Designing a minibinder against a bacterial YhcG N-terminal domain-containing protein

Target sequence: MNEMSSLSNMQFFEKVAALLNQARNHIARSVNATMTKTYFEIGRMIVEEEQPGEERAAYGKELLADLSKRLTSEFGKGFSATNLRQMRTFFWPLKNSRQCLLNW

Starting binder, 72 residues: MTKEEKMKALEEDFAKVMKEIGDDPDMTMQEAIDKIAEVMQKHEDVFDDLDEYMDVFFALMKENSPYWNAKQ

Predicted structure:
Amino acid sequence: MNEMSSLSNMQFFEKVAALLNQARNHIARSVNATMTKTYFEIGRMIVEEEQPGEERAAYGKELLADLSKRLTSEFGKGFSATNLRQMRTFFWPLKNSRQCLLNW
Amino acid sequence: MTKEEKMKALEEDFAKVMKEIGDDPDMTMQEAIDKIAEVMQKHEDVFDDLDEYMDVFFALMKENSPYWNAKQ
Repeated sequence: MNEMSSLSNMQFFEKVAALLNQARNHIARSVNATMTKTYFEIGRMIVEEEQPGEERAAYGKELLADLSKRLTSEFGKGFSATNLRQMRTFFWPLKNSRQCLLNW
Repeated sequence: MTKEEKMKALEEDFAKVMKEIGDDPDMTMQEAIDKIAEVMQKHEDVFDDLDEYMDVFFALMKENSPYWNAKQ
């Protein structure tokens, strides 16, 4: 009976562990998919922030450096200035075309 | 499948989706973003964590930038 109880407990543990692993995998998949769309949104937000007719080069340089510092502090690695420039680059060829930005 | 084989499959599918995006002048930007997110999700068993996911995503976008740039 003790061996049968131990086996039954192990079988129950395996069922619970499988459920926990399924939940963890679902969360990870959801995070990844959401983050892909978020990277594009961040890129759009950067381009739109840079457009309002101000001295773009000075504001843009300081904007990305400051944003990178703050995002890295709050959210960790992955928001380097290089990565933020890549996100912005998704829309850089479209910067001169207001219509493409409106087709979001 | 090995990780290398999974990565190769992702690269091939991503390139096909990017070509489809670049070749379709009627596809909206949101539809293109949705297709990119979909192909990344189809292959998400490639990735061990979000940092790797992010690195690979940006590399794939850079490698396929001509098709993305043609979207404008």

The site on this YhcG N-terminal domain-containing protein is mostly helical. Binder helices 2 and 3 cover a largely aromatic patch around target Tyr39, Phe40 and Phe90, with target Trp104 to one side and polar target Arg29 and Asn32 toward another. Binder Asp34 and Asp51 start in salt bridges with target Lys37 and Lys77, respectively.

All structures here are modeled, and the binding outcomes are predictions drawn from them. Edits are always to the binder, and each step is compared with the best design so far, called the reference.

In step 1, the Met40Phe, Gln41Glu and Lys71Arg substitutions enhance predicted affinity. On helix 2, Glu41 settles against target Arg29, which glutamine only grazed, so opposite charges may help. Phe40 lightly brushes target Asn32 and Thr36, and Arg71 on helix 3 has no stable partner yet. The credit cannot be divided, and all three edits enter the reference.

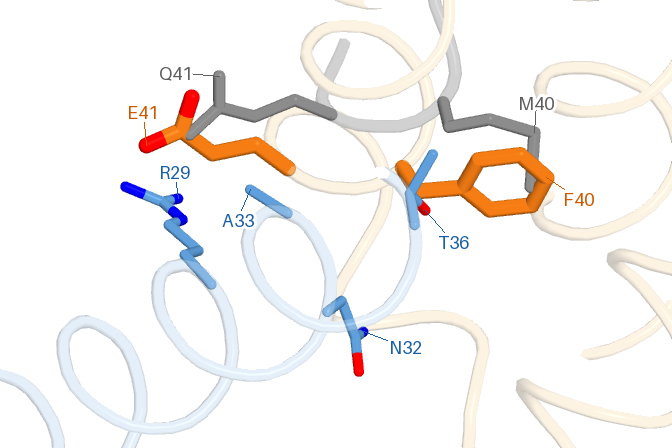
Gln41Glu and Met40Phe, with old side chains in gray, new ones in orange, and target Arg29, Asn32, Ala33 and Thr36 in blue. Dashes in these pictures mark polar contacts in a single prediction; a bond that most other predictions lack is treated as absent in the text.

Introduced in step 2, Glu44Asn and Tyr53Leu produce a predicted gain in binding. Loop residue 44 stays against target Ala28 and Arg29 and adds a hydrogen bond to target Asn25. On helix 3, Leu53 still touches target Asn32 but gives up the tyrosine's hydrogen bonds, which appear dispensable in this combination. Both edits carry forward.

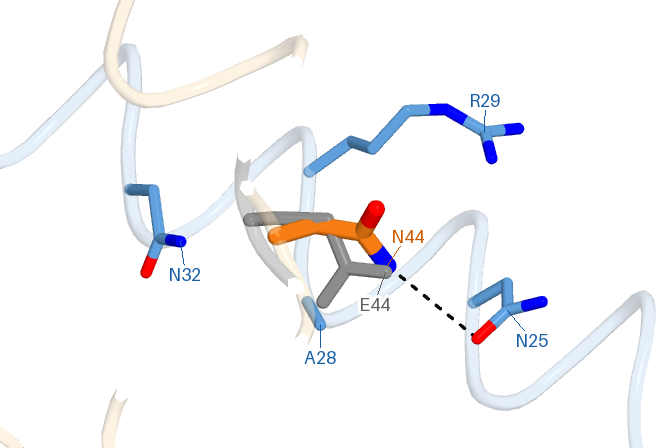
Glu44Asn beside target Asn25, Ala28, Arg29 and Asn32.

Following Ile33Trp and Phe58Ala in step 3, predicted affinity decreases sharply. Phe58 on helix 3 sits among target Tyr39, Asn83, Gln86, Met87 and Phe90, and alanine reaches only Gln86 of these. On helix 2, Trp33 keeps target Phe40 but trades target Lys37 for Arg44. An emptied pocket is a likely cause, though the bulky tryptophan may contribute. Neither edit is kept.

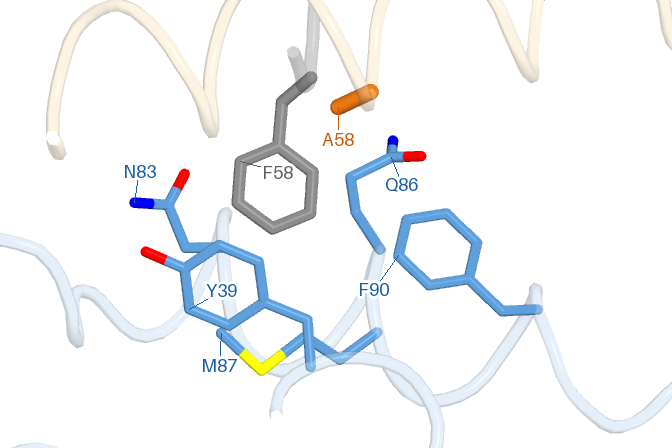
Phe58Ala among target Tyr39, Asn83, Gln86, Met87 and Phe90.

Step 4 is Leu53Lys with Met54Trp, both on helix 3. Basically, the pair pushes predicted binding far downward. Lys53 hydrogen-bonds to target Asn32, but Trp54 holds only target Tyr39, losing methionine's contacts with target Gly78 and Phe79. Binder Asn44 also slips off target Ala28 and Arg29, suggesting that the larger side chains disturb the fit. The reference stands.

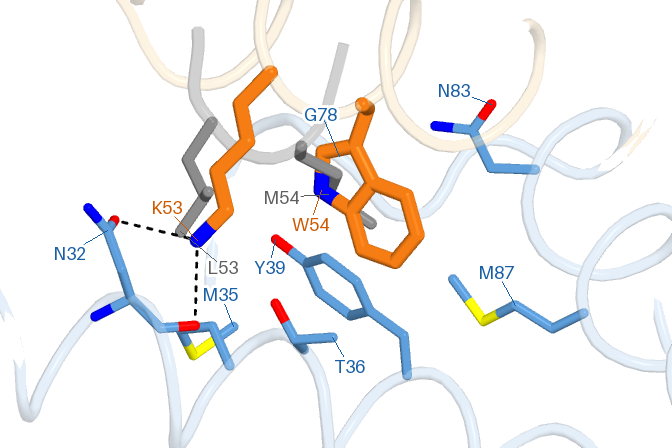
Met54Trp and Leu53Lys near target Asn32, Met35, Tyr39 and Gly78.

In step 5, the Leu50Pro and Pro66Lys substitutions are roughly neutral for predicted affinity. Leu50 only skims target Val31, Met35 and Tyr39, and proline has no lasting contact. Position 66, also on helix 3, engages the target in neither form. There seems to be little at stake here, and the edits are dropped.

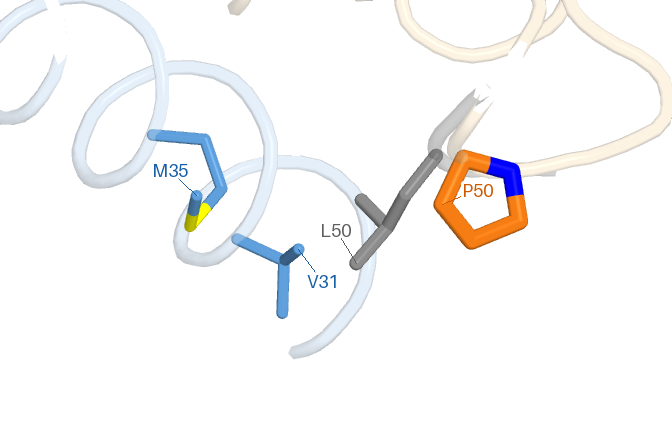
Leu50Pro next to target Val31 and Met35.

Introduced in step 6, Ile33Leu, Asn44Ile and Lys62Gln produce a large predicted loss in binding. The variant has no reliable placement, so only the old contacts offer clues. Isoleucine cannot make Asn44's side-chain hydrogen bond to target Asn25, and leucine's different branching may fit target Lys37 and Phe40 less well than Ile33. Lys62 on helix 3 was only grazing target Gln86. None is retained.

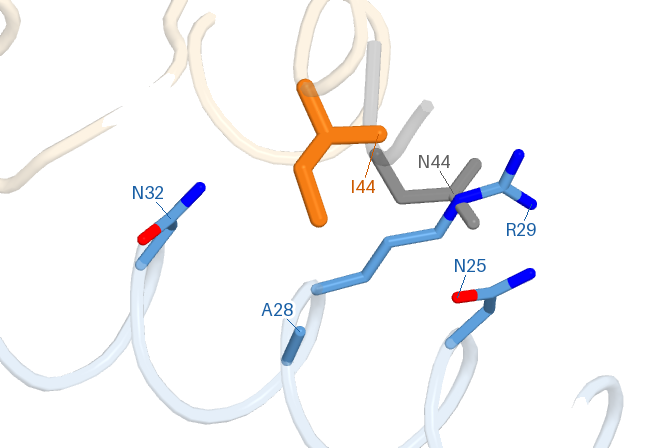
Asn44Ile with target Asn25, Ala28, Arg29 and Asn32.

After Asp51Ala and Met61Val in step 7, computed affinity falls steeply. Both sit on helix 3. Ala51 still touches target Lys77 but offers it no opposite charge. Met61 spans target Phe40 and Phe90, whereas the shorter valine reaches only the latter, and contacts with target Trp104 fall away elsewhere. Lost charge or lost reach could be responsible, and the reference is unchanged.

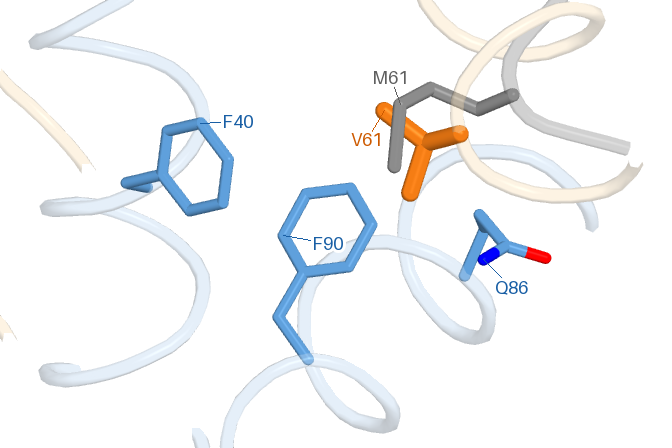
Met61Val beside target Phe40, Gln86 and Phe90.

Step 8 combines Gln30Trp, Ile36Tyr and Leu53Tyr, which push predicted binding far downward. No dependable complex emerges. On helix 2, Ile36 lay against target Phe40 and Gln30 just reached target Leu101, so large rings there may crowd the interface. Tyr53 was accommodated in the starting design, making it a less obvious sole cause. All three are discarded.

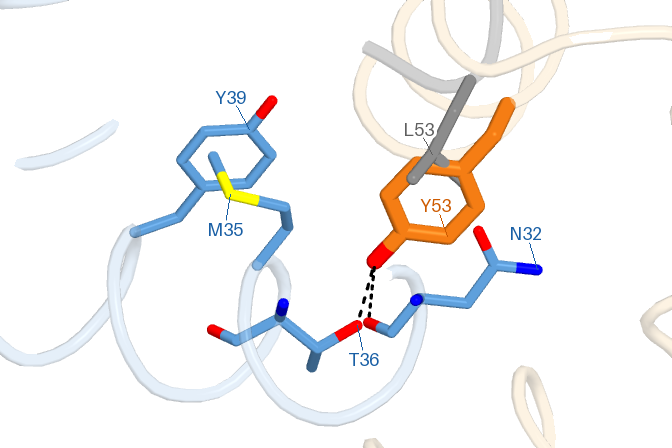
Leu53Tyr near target Asn32, Met35, Thr36 and Tyr39.

In step 9, the Phe40Glu, Glu41Trp and Arg71Leu substitutions greatly reduce predicted affinity. In the reference, Phe40 has a backbone hydrogen bond with target Asn32, Glu41 meets target Arg29 and Ala33, and Arg71 now rests on target Trp104. Arginine generally pairs well with an aromatic face, but the variant's position is too uncertain to show which change matters. The reference stays.

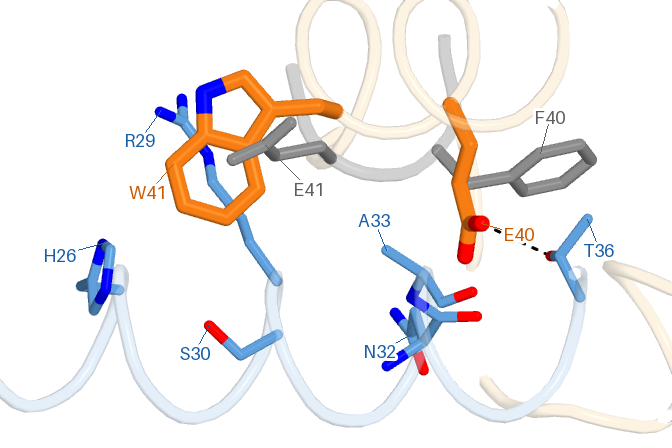
Glu41Trp and Phe40Glu by target Arg29, Asn32, Ala33 and Thr36.

Introduced in step 10, Glu41Met and Lys62Arg produce no net change in predicted binding. Met41 covers target Arg29 and Ala33 as glutamate did, and Arg62 turns a faint contact with target Gln86 into a hydrogen bond. Either the charge at 41 matters little or the edits offset each other. Neither is adopted.

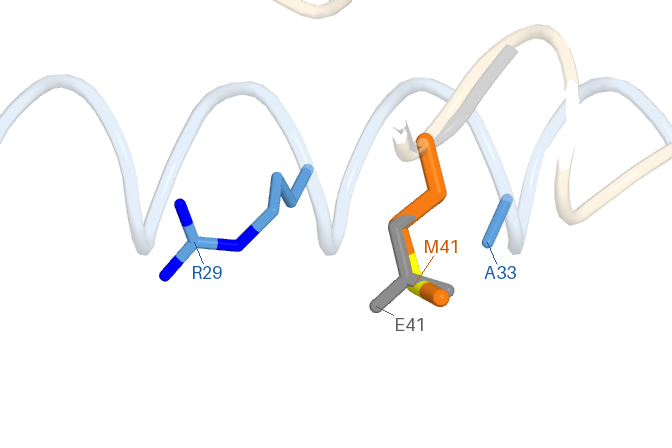
Glu41Met beside target Arg29 and Ala33.

Following Gln30Ile, Ala37Arg and Arg71Pro in step 11, predicted affinity drops heavily. Ala37 on helix 2 nestles against target Ala33, Thr36 and Lys37, where arginine probably lacks room and faces a like charge. Proline at 71 may also disrupt the helix by target Trp104. With no trustworthy placement these remain inferences, and the edits are left behind.

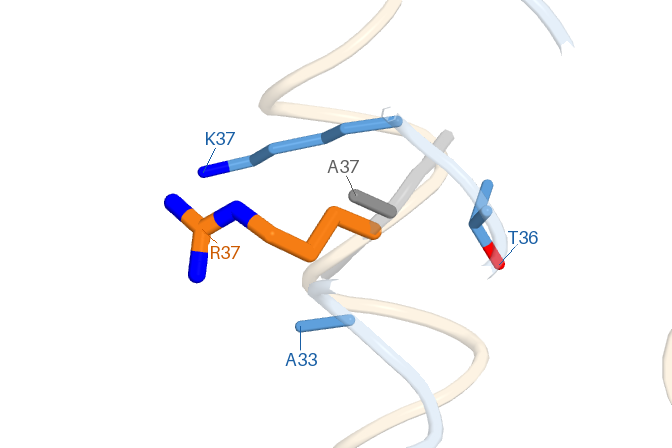
Ala37Arg, laid onto the earlier design's pose, with target Ala33, Thr36 and Lys37.

Step 12 is Met27Gln, Met29Arg and Phe57Met. Basically, these push modeled binding a long way down. On helix 3, Met57 keeps target Thr36 and Tyr39 but loses the ring's contacts with target Phe40 and Phe90. Arg29 on binder helix 2 gives up target Cys100, Leu101 and Trp104 while gaining Trp92, and loop residue 27 stays marginal. Thinner hydrophobic packing is a plausible explanation, and nothing carries forward.

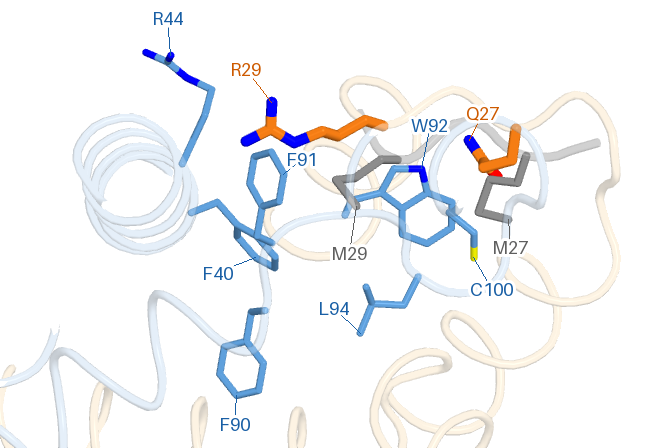
Met29Arg and Met27Gln near target Phe91, Trp92 and Cys100.

In step 13, the Asn44Tyr, Phe47Asn and Met54Ser substitutions enhance predicted affinity. Tyr44 preserves the hydrogen bond to target Asn25 and now lies against that residue as well as target Ala28 and Arg29. In the same loop, Asn47 hydrogen-bonds to target Asn32, which phenylalanine hardly reached. Ser54 surrenders most of methionine's packing, so a better match to the polar edge may outweigh that loss. This becomes the reference.

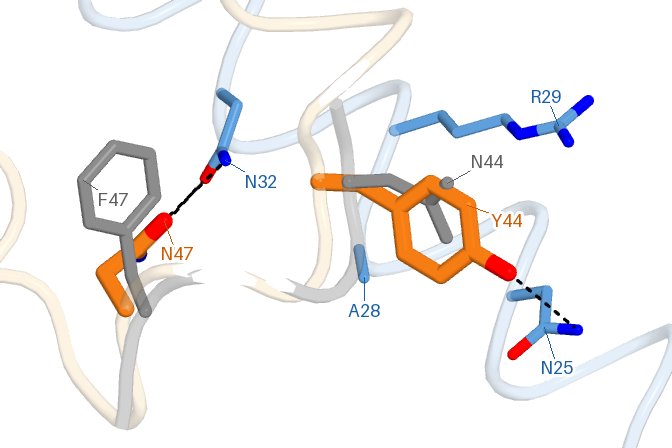
Asn44Tyr and Phe47Asn with target Asn25, Ala28, Arg29 and Asn32.

Introduced in step 14, Glu41Arg, Asn47Ser and Phe57Tyr produce a large loss in predicted binding. Tyr57 loses target Thr36 and Phe90, perhaps because its hydroxyl fits poorly there. Ser47 drops the hydrogen bond to target Asn32, and Arg41 puts a positive charge against target Arg29. Any of these could hurt, and none is kept.

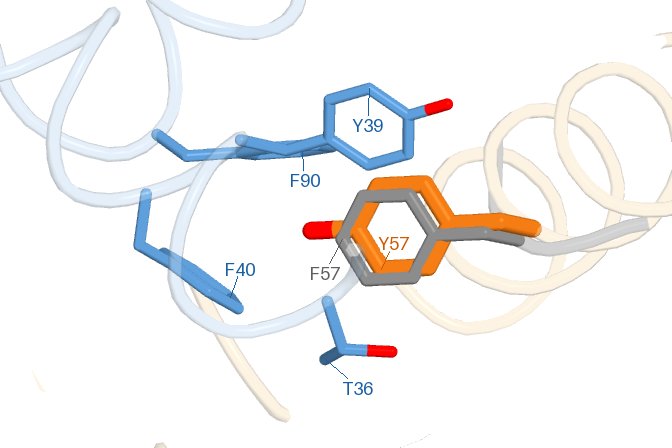
Phe57Tyr among target Thr36, Tyr39, Phe40 and Phe90.

After Glu41Leu and Phe58Ala in step 15, expected affinity decreases greatly. The binder cannot be placed with confidence. Since methionine was tolerated at 41 and Phe58Ala also featured in step 3, suspicion falls on removing the ring between target Tyr39 and Phe90, although that edit is never tested alone. The reference holds.

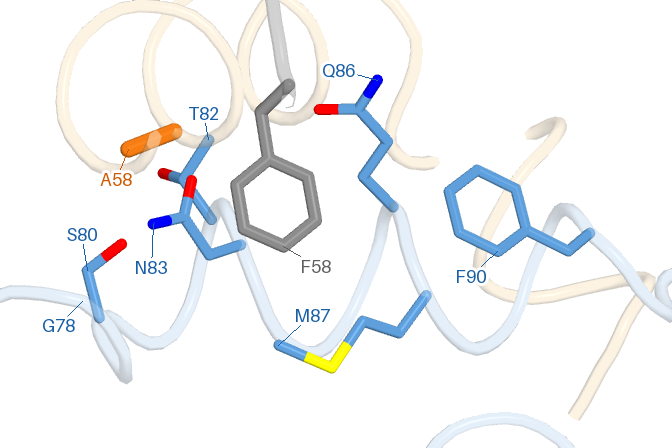
Phe58Ala, laid onto the earlier design's pose, near target Asn83, Gln86, Met87 and Phe90.

Step 16 brings Glu11Asp, Phe57Leu and Arg71Lys, which push predicted binding sharply downward. Leu57 falls short of target Phe90, which binder Trp68 also stops packing against, and Lys71 loses arginine's contact with target Trp104. Position 11 on helix 1 makes no stable target contact, so the lost aromatic contacts are the likelier cause. These edits are dropped.

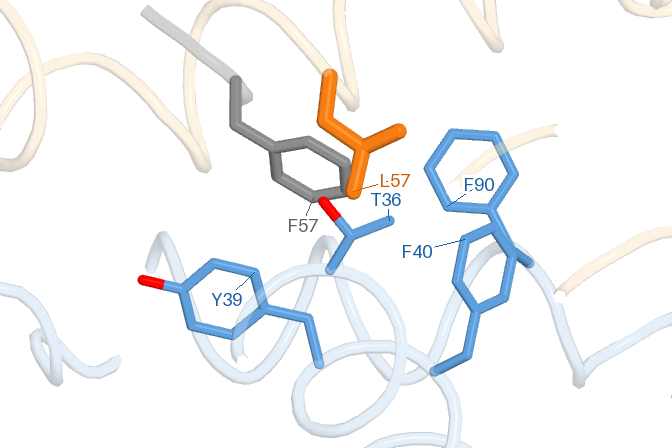
Phe57Leu with target Thr36, Tyr39, Phe40 and Phe90.

In step 17, the Tyr44Glu, Asn47Pro and Ser54Ala substitutions are about neutral for predicted affinity. Glu44 only brushes target Asn25 and Arg29, Pro47 holds target Asn32 through a backbone hydrogen bond, and Ala54 stays as peripheral as serine. Binder Phe40 gains packing with target Asn32 and Thr36, which may compensate for the missing tyrosine. The reference is not replaced.

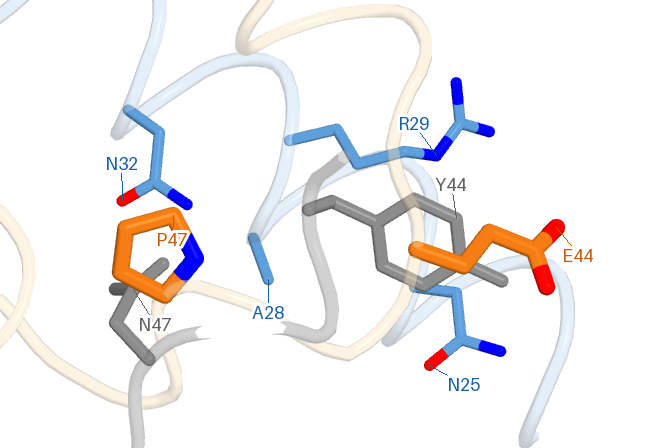
Tyr44Glu and Asn47Pro beside target Asn25, Ala28, Arg29 and Asn32.

The best design overall is the one from step 13, predicted to bind far better than the start and modeled with a confident interface. It carries Met40Phe, Gln41Glu, Glu44Tyr, Phe47Asn, Tyr53Leu, Met54Ser and Lys71Arg.

Final sequence: MTKEEKMKALEEDFAKVMKEIGDDPDMTMQEAIDKIAEVFEKHYDVNDDLDELSDVFFALMKENSPYWNARQ

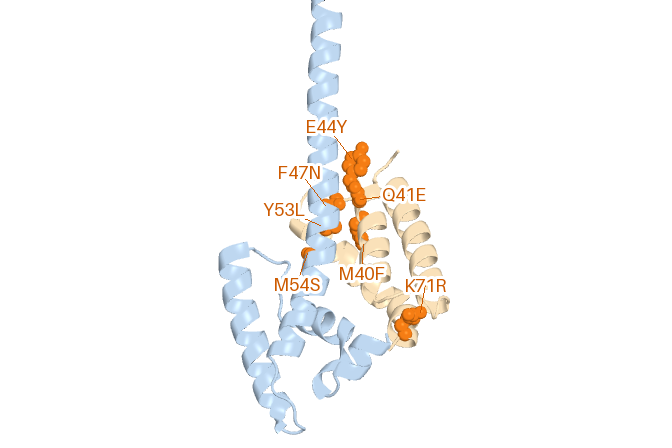
The whole final complex, with the target pale blue, the binder pale orange and side chains that differ from the start as orange spheres.

The predictions favor a hydrophobic center on the binder: Phe57, Phe58, Met61 and Trp68 over target Tyr39, Phe40 and Phe90, supported by Ile33, Ile36 and a small Ala37. They also favor keeping binder Met29 and Arg71 against target Trp104, and Asp34 and Asp51 by the target lysines. Every variant replacing Phe57 or Phe58 fares far worse, even with similar side chains, though always alongside other edits.

The polar edge allows more variety. The favored binder offers hydrogen bonds from Tyr44 and Asn47 to target Asn25 and Asn32, with leucine at 53 and a small residue sufficient at 54. The predictions argue against shortening the central side chains, adding bulk at binder positions 33, 36, 37 or 54, and placing positive charge next to target Arg29 or Lys37.